The target is a bacterial helix-turn-helix protein, or possibly one domain of it, and the binder is a nanobody of 126 residues. The site is a patch of helices and connecting loops that mixes nonpolar side chains with histidines and charged groups. Every structure and every change in binding described here is computed, and none has been measured.

Target sequence: MTIPAHRIAFGERLRTLRRELGWSSQEAFAHHVGLDRTYISGLERGSRNPTLDVIVKLAHGLDVKPAELLSTIY

Starting nanobody: QVQLVESGGGSVQAGGSLRLSCAASGNISSVRSFGWFRQAPGKEREGVAALSLRIDYAYYADSVKGRFTVSLDNAKNTVYLQMNSLKPEDTALYYCAALPATSRGPILSVDFYAYWGQGTQVTVSA

Predicted complex (target, then binder):
Amino acid sequence: MTIPAHRIAFGERLRTLRRELGWSSQEAFAHHVGLDRTYISGLERGSRNPTLDVIVKLAHGLDVKPAELLSTIY
Amino acid sequence: QVQLVESGGGSVQAGGSLRLSCAASGNISSVRSFGWFRQAPGKEREGVAALSLRIDYAYYADSVKGRFTVSLDNAKNTVYLQMNSLKPEDTALYYCAALPATSRGPILSVDFYAYWGQGTQVTVSA
Repeated sequence: MTIPAHRIAFGERLRTLRRELGWSSQEAFAHHVGLDRTYISGLERGSRNPTLDVIVKLAHGLDVKPAELLSTIY
Repeated sequence: QVQLVESGGGSVQAGGSLRLSCAASGNISSVRSFGWFRQAPGKEREGVAALSLRIDYAYYADSVKGRFTVSLDNAKNTVYLQMNSLKPEDTALYYCAALPATSRGPILSVDFYAYWGQGTQVTVSA
């Protein structure tokens, strides 16, 4: 029922970075990182809890340190 | 600002190997990535491989994945491209390029690289 605030923050940060770094399409980005588009959509909405390995995979796909994806989580 | 000088090009038979070098000088601390690009006659310049200095990670075009390896010797500020299992389709003028730290573009996109070498020719005969 209630999505944790940290998942919402992560998802919004992922969407922001993805778009800023030239990945306007979820589908193109999902293909680039080797993940399912619906999984990327779920992450951005906060409905999925990514593993550390997934966080690293996303960060590498964006050419950023994993810390940048986590920067809005307190 | 950043100067790049390629070397190591030449002619080789299909199945052979070459190692390209790119000596970098100037304001290296301002570089986000070193990239290798190539341009065959009549074609547009395309990304081949890049090494992110931000996260120490290598990127490859699908056409060269598993055959080419990009690396950096920090002591010499020299970027290498090891090219194995070369094919005639790899024949091109190869460029070393540097992506500025201020750039937010994709790491294999030609459009975002600001510093370029003169290029070195690689010719692969059947």

Residues are numbered sequentially along each chain, not by an antibody scheme. The starting design, which serves as the first lead, gathers several side chains around the target's Asp63. Arg32 of CDR1 forms a salt bridge with it, while in CDR2 Ser52 hydrogen-bonds to it and Arg54 to its backbone. Ile55, Tyr57 and Tyr59 cover the stretch around the target's His60, and Arg104 of CDR3 reaches the target's Glu20 and Leu21. Each candidate is built on the current lead and compared with it.

The first candidate combines Arg104Tyr and Ile107Tyr in CDR3. Arg104 pairs with the target's Glu20 and rests against Leu21, while Ile107 only grazes Asp63. Predicted affinity declines from that of the current lead. The model cannot place this variant with confidence. Losing a charged partner for Glu20 may matter, but the two replacements cannot be judged separately.

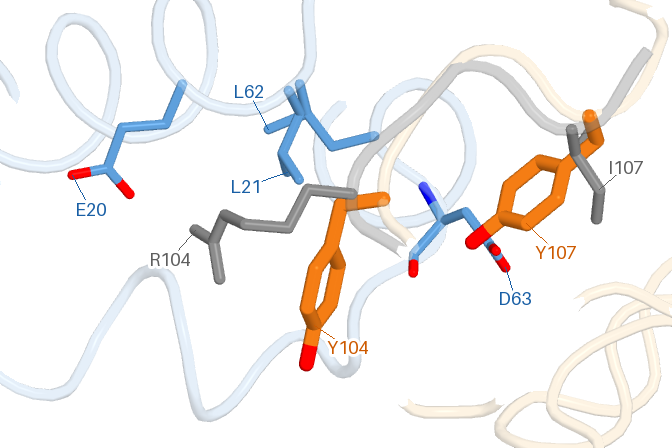
Arg104Tyr and Ile107Tyr, overlaid on the earlier pose near Glu20, Leu21, Leu62 and Asp63, with old side chains in gray, new ones in orange and target residues in blue. Dashes in these pictures mark polar contacts in a single prediction; the discussion ignores those that don't recur across predictions.

Ser52Glu replaces the small CDR2 hydroxyl that hydrogen-bonds to the target's Asp63. The result is predicted to be a poorer binder than the current lead. No reliable pose emerges, though glutamate is longer than serine and cannot ordinarily donate a hydrogen bond, so it plausibly makes a poor neighbour for another carboxylate.

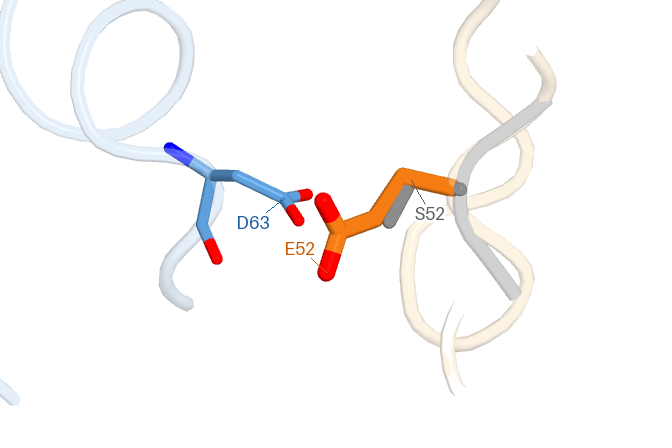
Ser52Glu, overlaid on the earlier pose beside the target's Asp63.

Ala101Lys adds a positive charge at a CDR3 position with no steady target contact. With it in place, the target is predicted to be engaged about as well as before, and the lead is kept. The pose is uncertain, but a side chain remote from the target may simply have little influence.

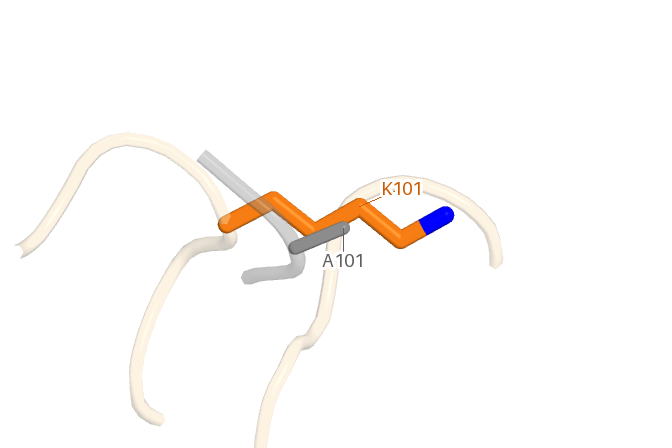
Ala101Lys, with no target residue near enough to be drawn.

Ile55Phe alters a CDR2 residue that lies against the target's His60, Asp63, Val64 and Lys65. In the modelled complex, the variant binds less favorably than the current lead. Its placement is unresolved; a broad, rigid ring may not fit the space that branched isoleucine fills.

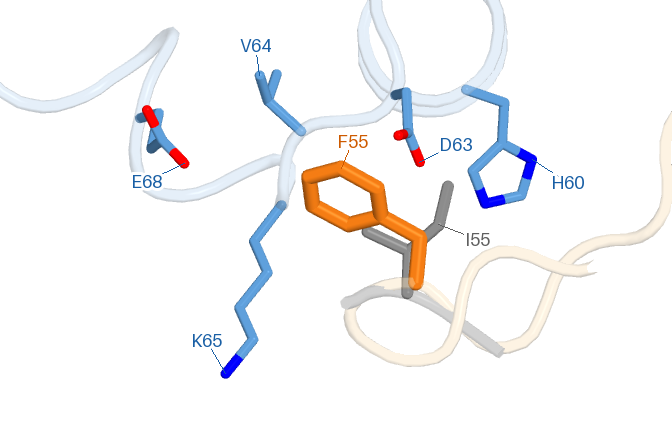
Ile55Phe, overlaid on the earlier pose among the target's His60, Asp63, Val64, Lys65 and Glu68.

Ser52Asn and Arg104His together change the hydrogen-bond partner of the target's Asp63 and the arginine that contacts Glu20 and Leu21. Next to the current lead, this candidate is predicted to bind worse. It has no dependable pose. Asparagine is bulkier than serine, and histidine is shorter than arginine and mostly uncharged, so either could be responsible.

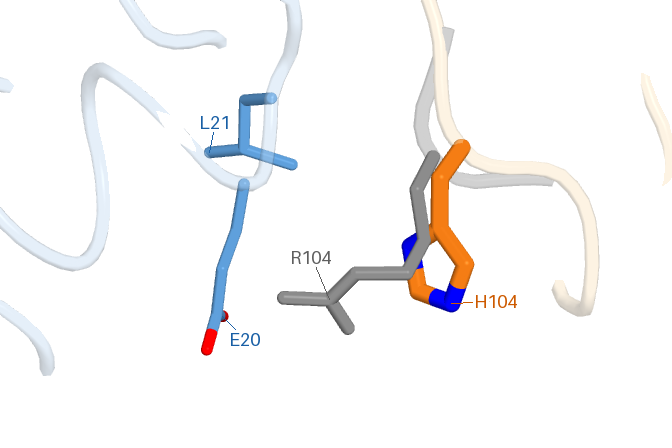
Arg104His, overlaid on the earlier pose near the target's Glu20 and Leu21.

Ser52Tyr moves the hydroxyl that bonds to the target's Asp63 onto the end of a large ring. Under this replacement, the interface is expected to weaken. The geometry is again uncertain, but the results at position 52 are all consistent with room for only a small hydrogen-bond donor.

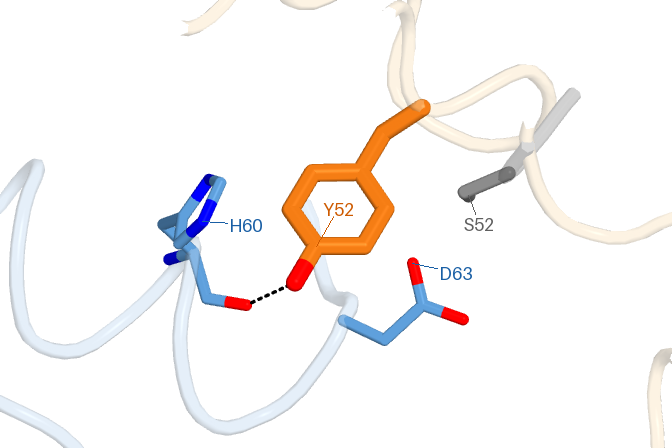
Ser52Tyr beside the target's His60 and Asp63.

The next candidate joins Tyr59Phe with Arg104Tyr. Tyr59 of CDR2 hydrogen-bonds to the backbone of the target's His60 and leans on Asp63, while Arg104 contacts Glu20 and Leu21. Computed affinity falls below that of the current lead. The variant is not confidently positioned, and since it removes both a hydroxyl and a charge, neither loss can be singled out.

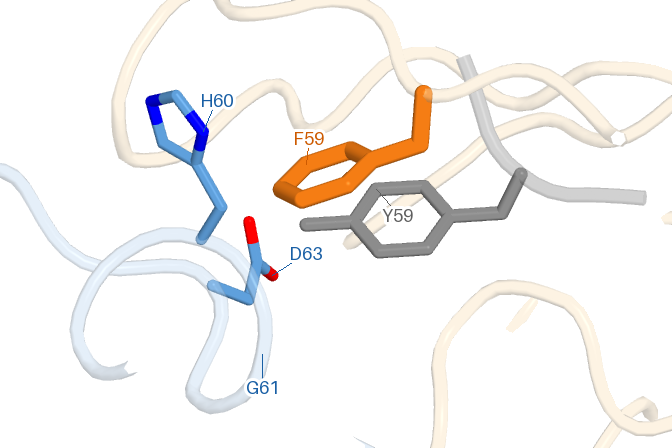
Tyr59Phe near the target's His60, Gly61 and Asp63.

Arg54Tyr replaces the CDR2 arginine that hydrogen-bonds to the backbone of the target's Asp63. This is predicted to be a far better binder, and it becomes the current lead. Tyr54 packs against the target's Val64 and Lys65 and hydrogen-bonds to Glu68. Elsewhere, the binder's Arg32 gains a bond to the Asp63 backbone, its framework residue Asp62 bonds to the target's His31, and Arg104 trades Glu20 for Glu68 as its salt-bridge partner. Tyrosine probably suits this spot because its ring covers nonpolar surface while its hydroxyl reaches a carboxylate, and the neighbouring rearrangements may add to the gain.

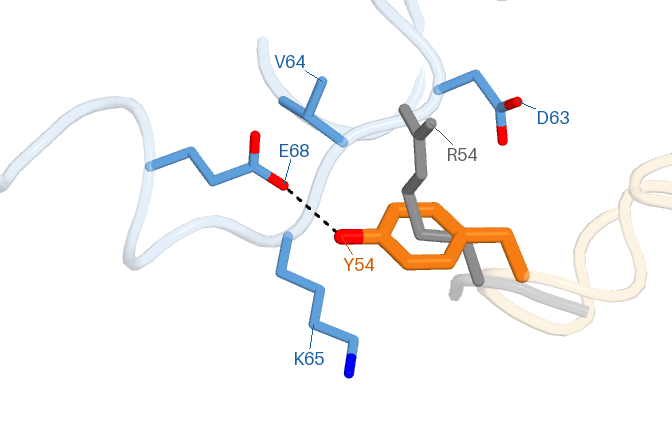
Arg54Tyr among the target's Asp63, Val64, Lys65 and Glu68.

Pro106Ile changes a CDR3 residue resting on the target's Gly22 and Trp23. With isoleucine in place, the target is predicted to be engaged better, and this candidate takes over as lead. Ile106 touches the same two residues, while the binder's Tyr59 gains a hydrogen bond to Asp63 and Ile107 settles against that aspartate. Isoleucine may fit the tryptophan more closely, or removing the proline ring may free the loop's backbone.

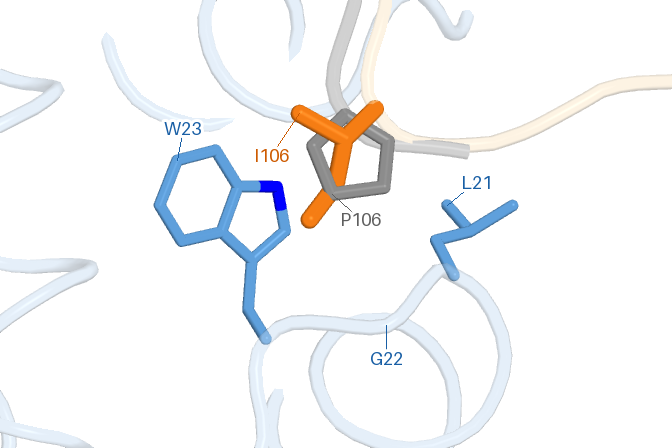
Pro106Ile beside the target's Leu21, Gly22 and Trp23.

Tyr59His substitutes a smaller ring for one that now packs against the target's His60 and hydrogen-bonds to both its backbone and Asp63. In the modelled complex, the variant binds about as favorably as the current lead, which is retained. His59 keeps only the bond to Asp63, suggesting that this is the more useful contact here.

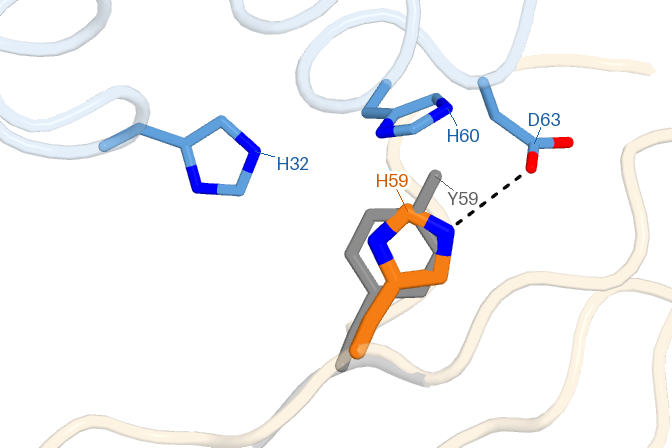
Tyr59His near the target's His32, His60 and Asp63.

Tyr54Arg restores the starting residue in place of the tyrosine that contacts the target's Val64, Lys65 and Glu68. Next to the current lead, it is predicted to bind far worse. Arginine returns to the Asp63 backbone without taking over those contacts, and the binder's Ile107 loses its packing on Asp63. The reversal supports the inference that the ring and its hydroxyl contribute much of the predicted binding.

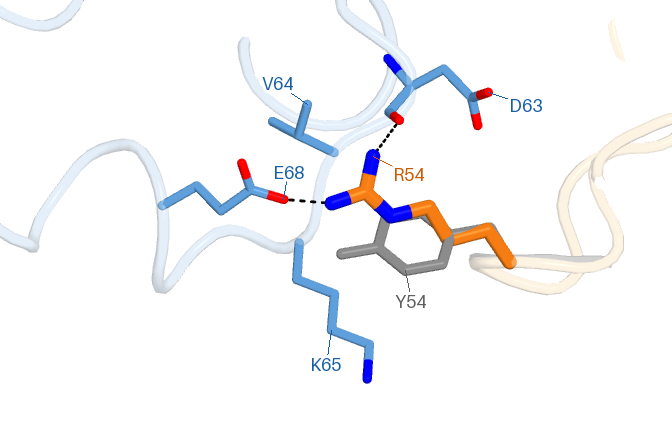
Tyr54Arg among the target's Asp63, Val64, Lys65 and Glu68.

Another candidate pairs Tyr54Arg with Tyr57Ser, removing the ring that meets the target's Val64, Lys65 and Glu68 and the CDR2 ring that lies on His60. The interface is expected to become much weaker. No trustworthy pose is found. Because Tyr54Arg alone causes a large predicted loss, the pair says little about Tyr57.

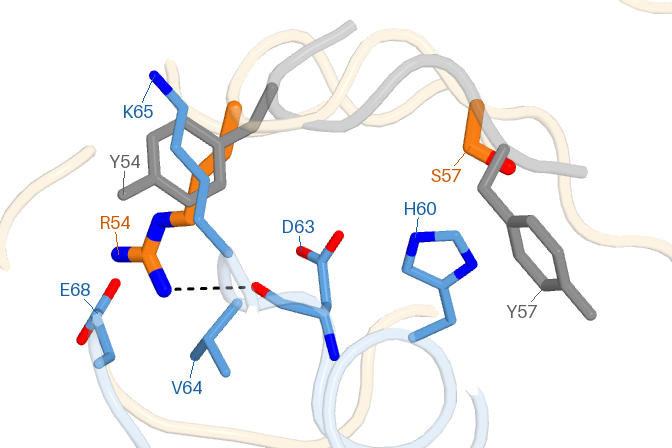
Tyr54Arg and Tyr57Ser near the target's His60, Asp63, Val64, Lys65 and Glu68.

Arg104Ser shortens the side chain that packs against the target's Leu21 and now forms a salt bridge with Glu68. Predicted affinity declines from that of the current lead. Serine only brushes Leu21 and makes no bridge. Arginine apparently does two jobs, offering its hydrocarbon stem to the leucine and its charged tip to the glutamate.

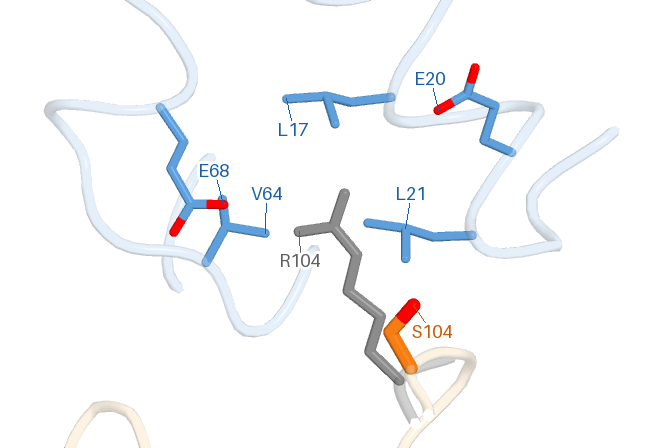
Arg104Ser near the target's Leu17, Glu20, Leu21, Val64 and Glu68.

Gly105Ile adds a branched side chain at a CDR3 position that scarcely touches the target's Leu21. The model makes this a far poorer binder than the current lead. Ile105 forms a backbone-to-backbone hydrogen bond with Leu21, but the binder loses both the Arg104 bridge to Glu68 and the bond from its Asp62 to His31. The loop may depend on glycine's small size or backbone freedom to position Arg104.

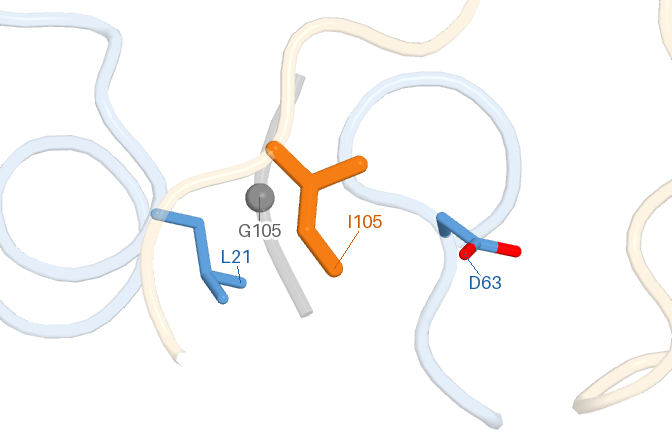
Gly105Ile beside the target's Leu21 and Asp63.

Tyr54Glu puts an acid in place of the ring that covers the target's Val64 and Lys65 and bonds to Glu68. With it in place, the target is predicted to be engaged worse than by the current lead. Glu54 lies close to the like charge of Glu68, and the binder's Tyr59 hydrogen bond and Ile107 packing at Asp63 disappear. Repulsion may contribute, but positively charged arginine fares worse still, so the missing tyrosine contacts are the likelier common cause.

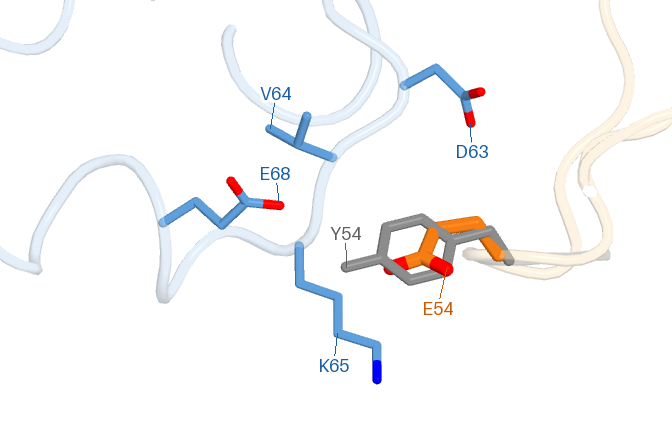
Tyr54Glu among the target's Asp63, Val64, Lys65 and Glu68.

Ile106Tyr enlarges the residue lying on the target's Gly22 and Trp23. In the modelled complex, the variant binds far less favorably than the current lead. Tyr106 keeps Trp23 but leaves Gly22 for His32, and the binder's Ile107 no longer packs against Asp63. The ring seems too large for isoleucine's place and may displace the adjoining loop.

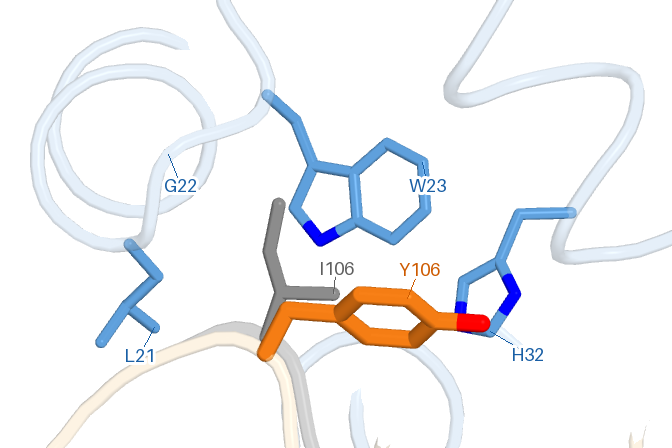
Ile106Tyr near the target's Leu21, Gly22, Trp23 and His32.

Arg104Tyr, now on its own, replaces the arginine that contacts the target's Leu21 and Glu68. Next to the current lead, it is predicted to bind far worse. The model offers no firm pose to explain this. Tyrosine, like serine, cannot form the salt bridge, and its greater penalty may reflect a ring that also fits badly.

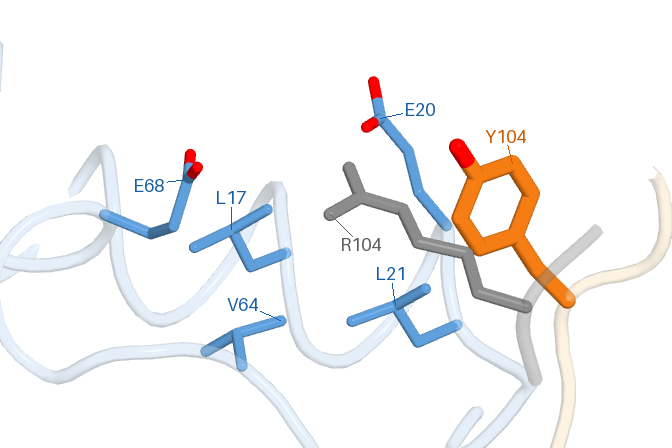
Arg104Tyr near the target's Leu17, Glu20, Leu21, Val64 and Glu68.

Ala58Thr in CDR2 and Phe112Leu in CDR3 change two residues without steady target contacts. Under these replacements, the interface is predicted to strengthen, and both are carried into a new lead. Neither new side chain holds a steady contact either, so the contacts do not explain the gain. An indirect effect on loop shape is possible, and neither replacement can be credited alone.

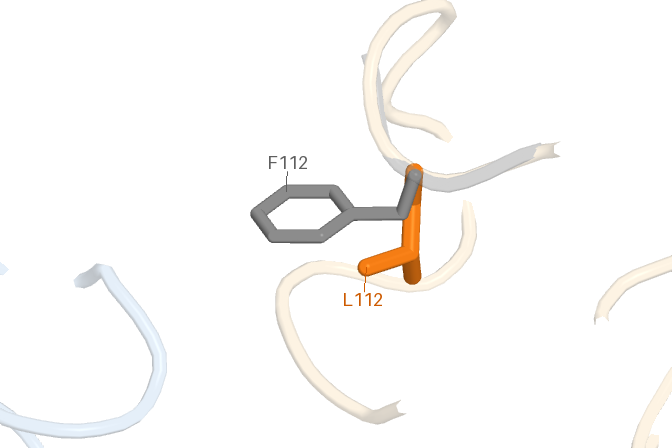
Phe112Leu, with no target residue near enough to be drawn.

Gly105Leu places a side chain where glycine lightly touches the target's Leu21 and Leu62. Computed affinity drops far below that of the current lead. Leu105 packs against Leu21 and Asp63 and bonds to the Leu21 backbone. However, the binder's Arg104 loses both Leu21 and Glu68, and Ile106 loses its own backbone bond to Leu21. As with isoleucine, the added bulk appears to make local contacts at the expense of more valuable ones nearby.

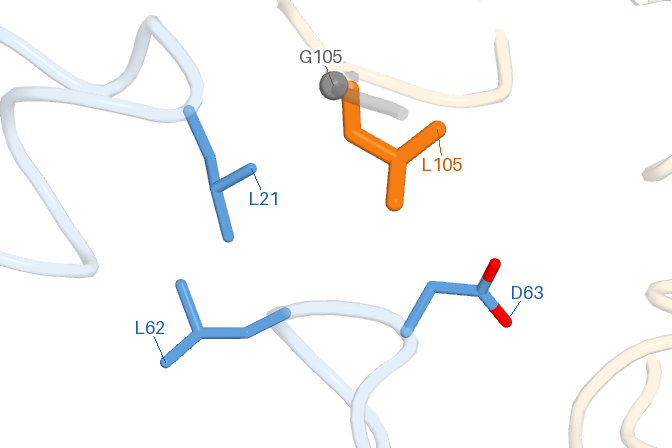
Gly105Leu near the target's Leu21, Leu62 and Asp63.

The best design overall carries Arg54Tyr, Ala58Thr, Pro106Ile and Phe112Leu. Its interface is modelled with confidence, and it is predicted to bind far better than the starting nanobody.

Final nanobody: QVQLVESGGGSVQAGGSLRLSCAASGNISSVRSFGWFRQAPGKEREGVAALSLYIDYTYYADSVKGRFTVSLDNAKNTVYLQMNSLKPEDTALYYCAALPATSRGIILSVDLYAYWGQGTQVTVSA

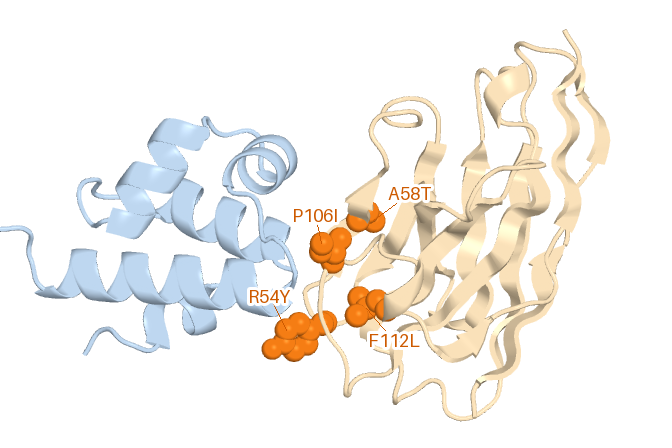
The whole final complex, with the target in pale blue, the binder in pale orange and the side chains that differ from the start as orange spheres.

The predictions favor a binder that surrounds the target's Asp63 with polar partners: Arg32, a small donor such as serine at 52, and tyrosine or histidine at 59. Beside these, they favor tyrosine at 54, covering the target's Val64 and Lys65 and bonding to Glu68, and isoleucine over phenylalanine at 55. The binder's Tyr57 on His60 and Asp62 at His31 also belong to the modelled interface, though neither is varied alone. In CDR3, the preferred arrangement is arginine at 104 spanning the target's Leu21 and Glu68, glycine at 105, and isoleucine at 106 against Gly22 and Trp23, with Ile107 resting on Asp63. The replacements to avoid, by these predictions, are larger residues at 52 and 105, charged residues at 54, loss of the arginine at 104, and aromatic rings at 55 and 106.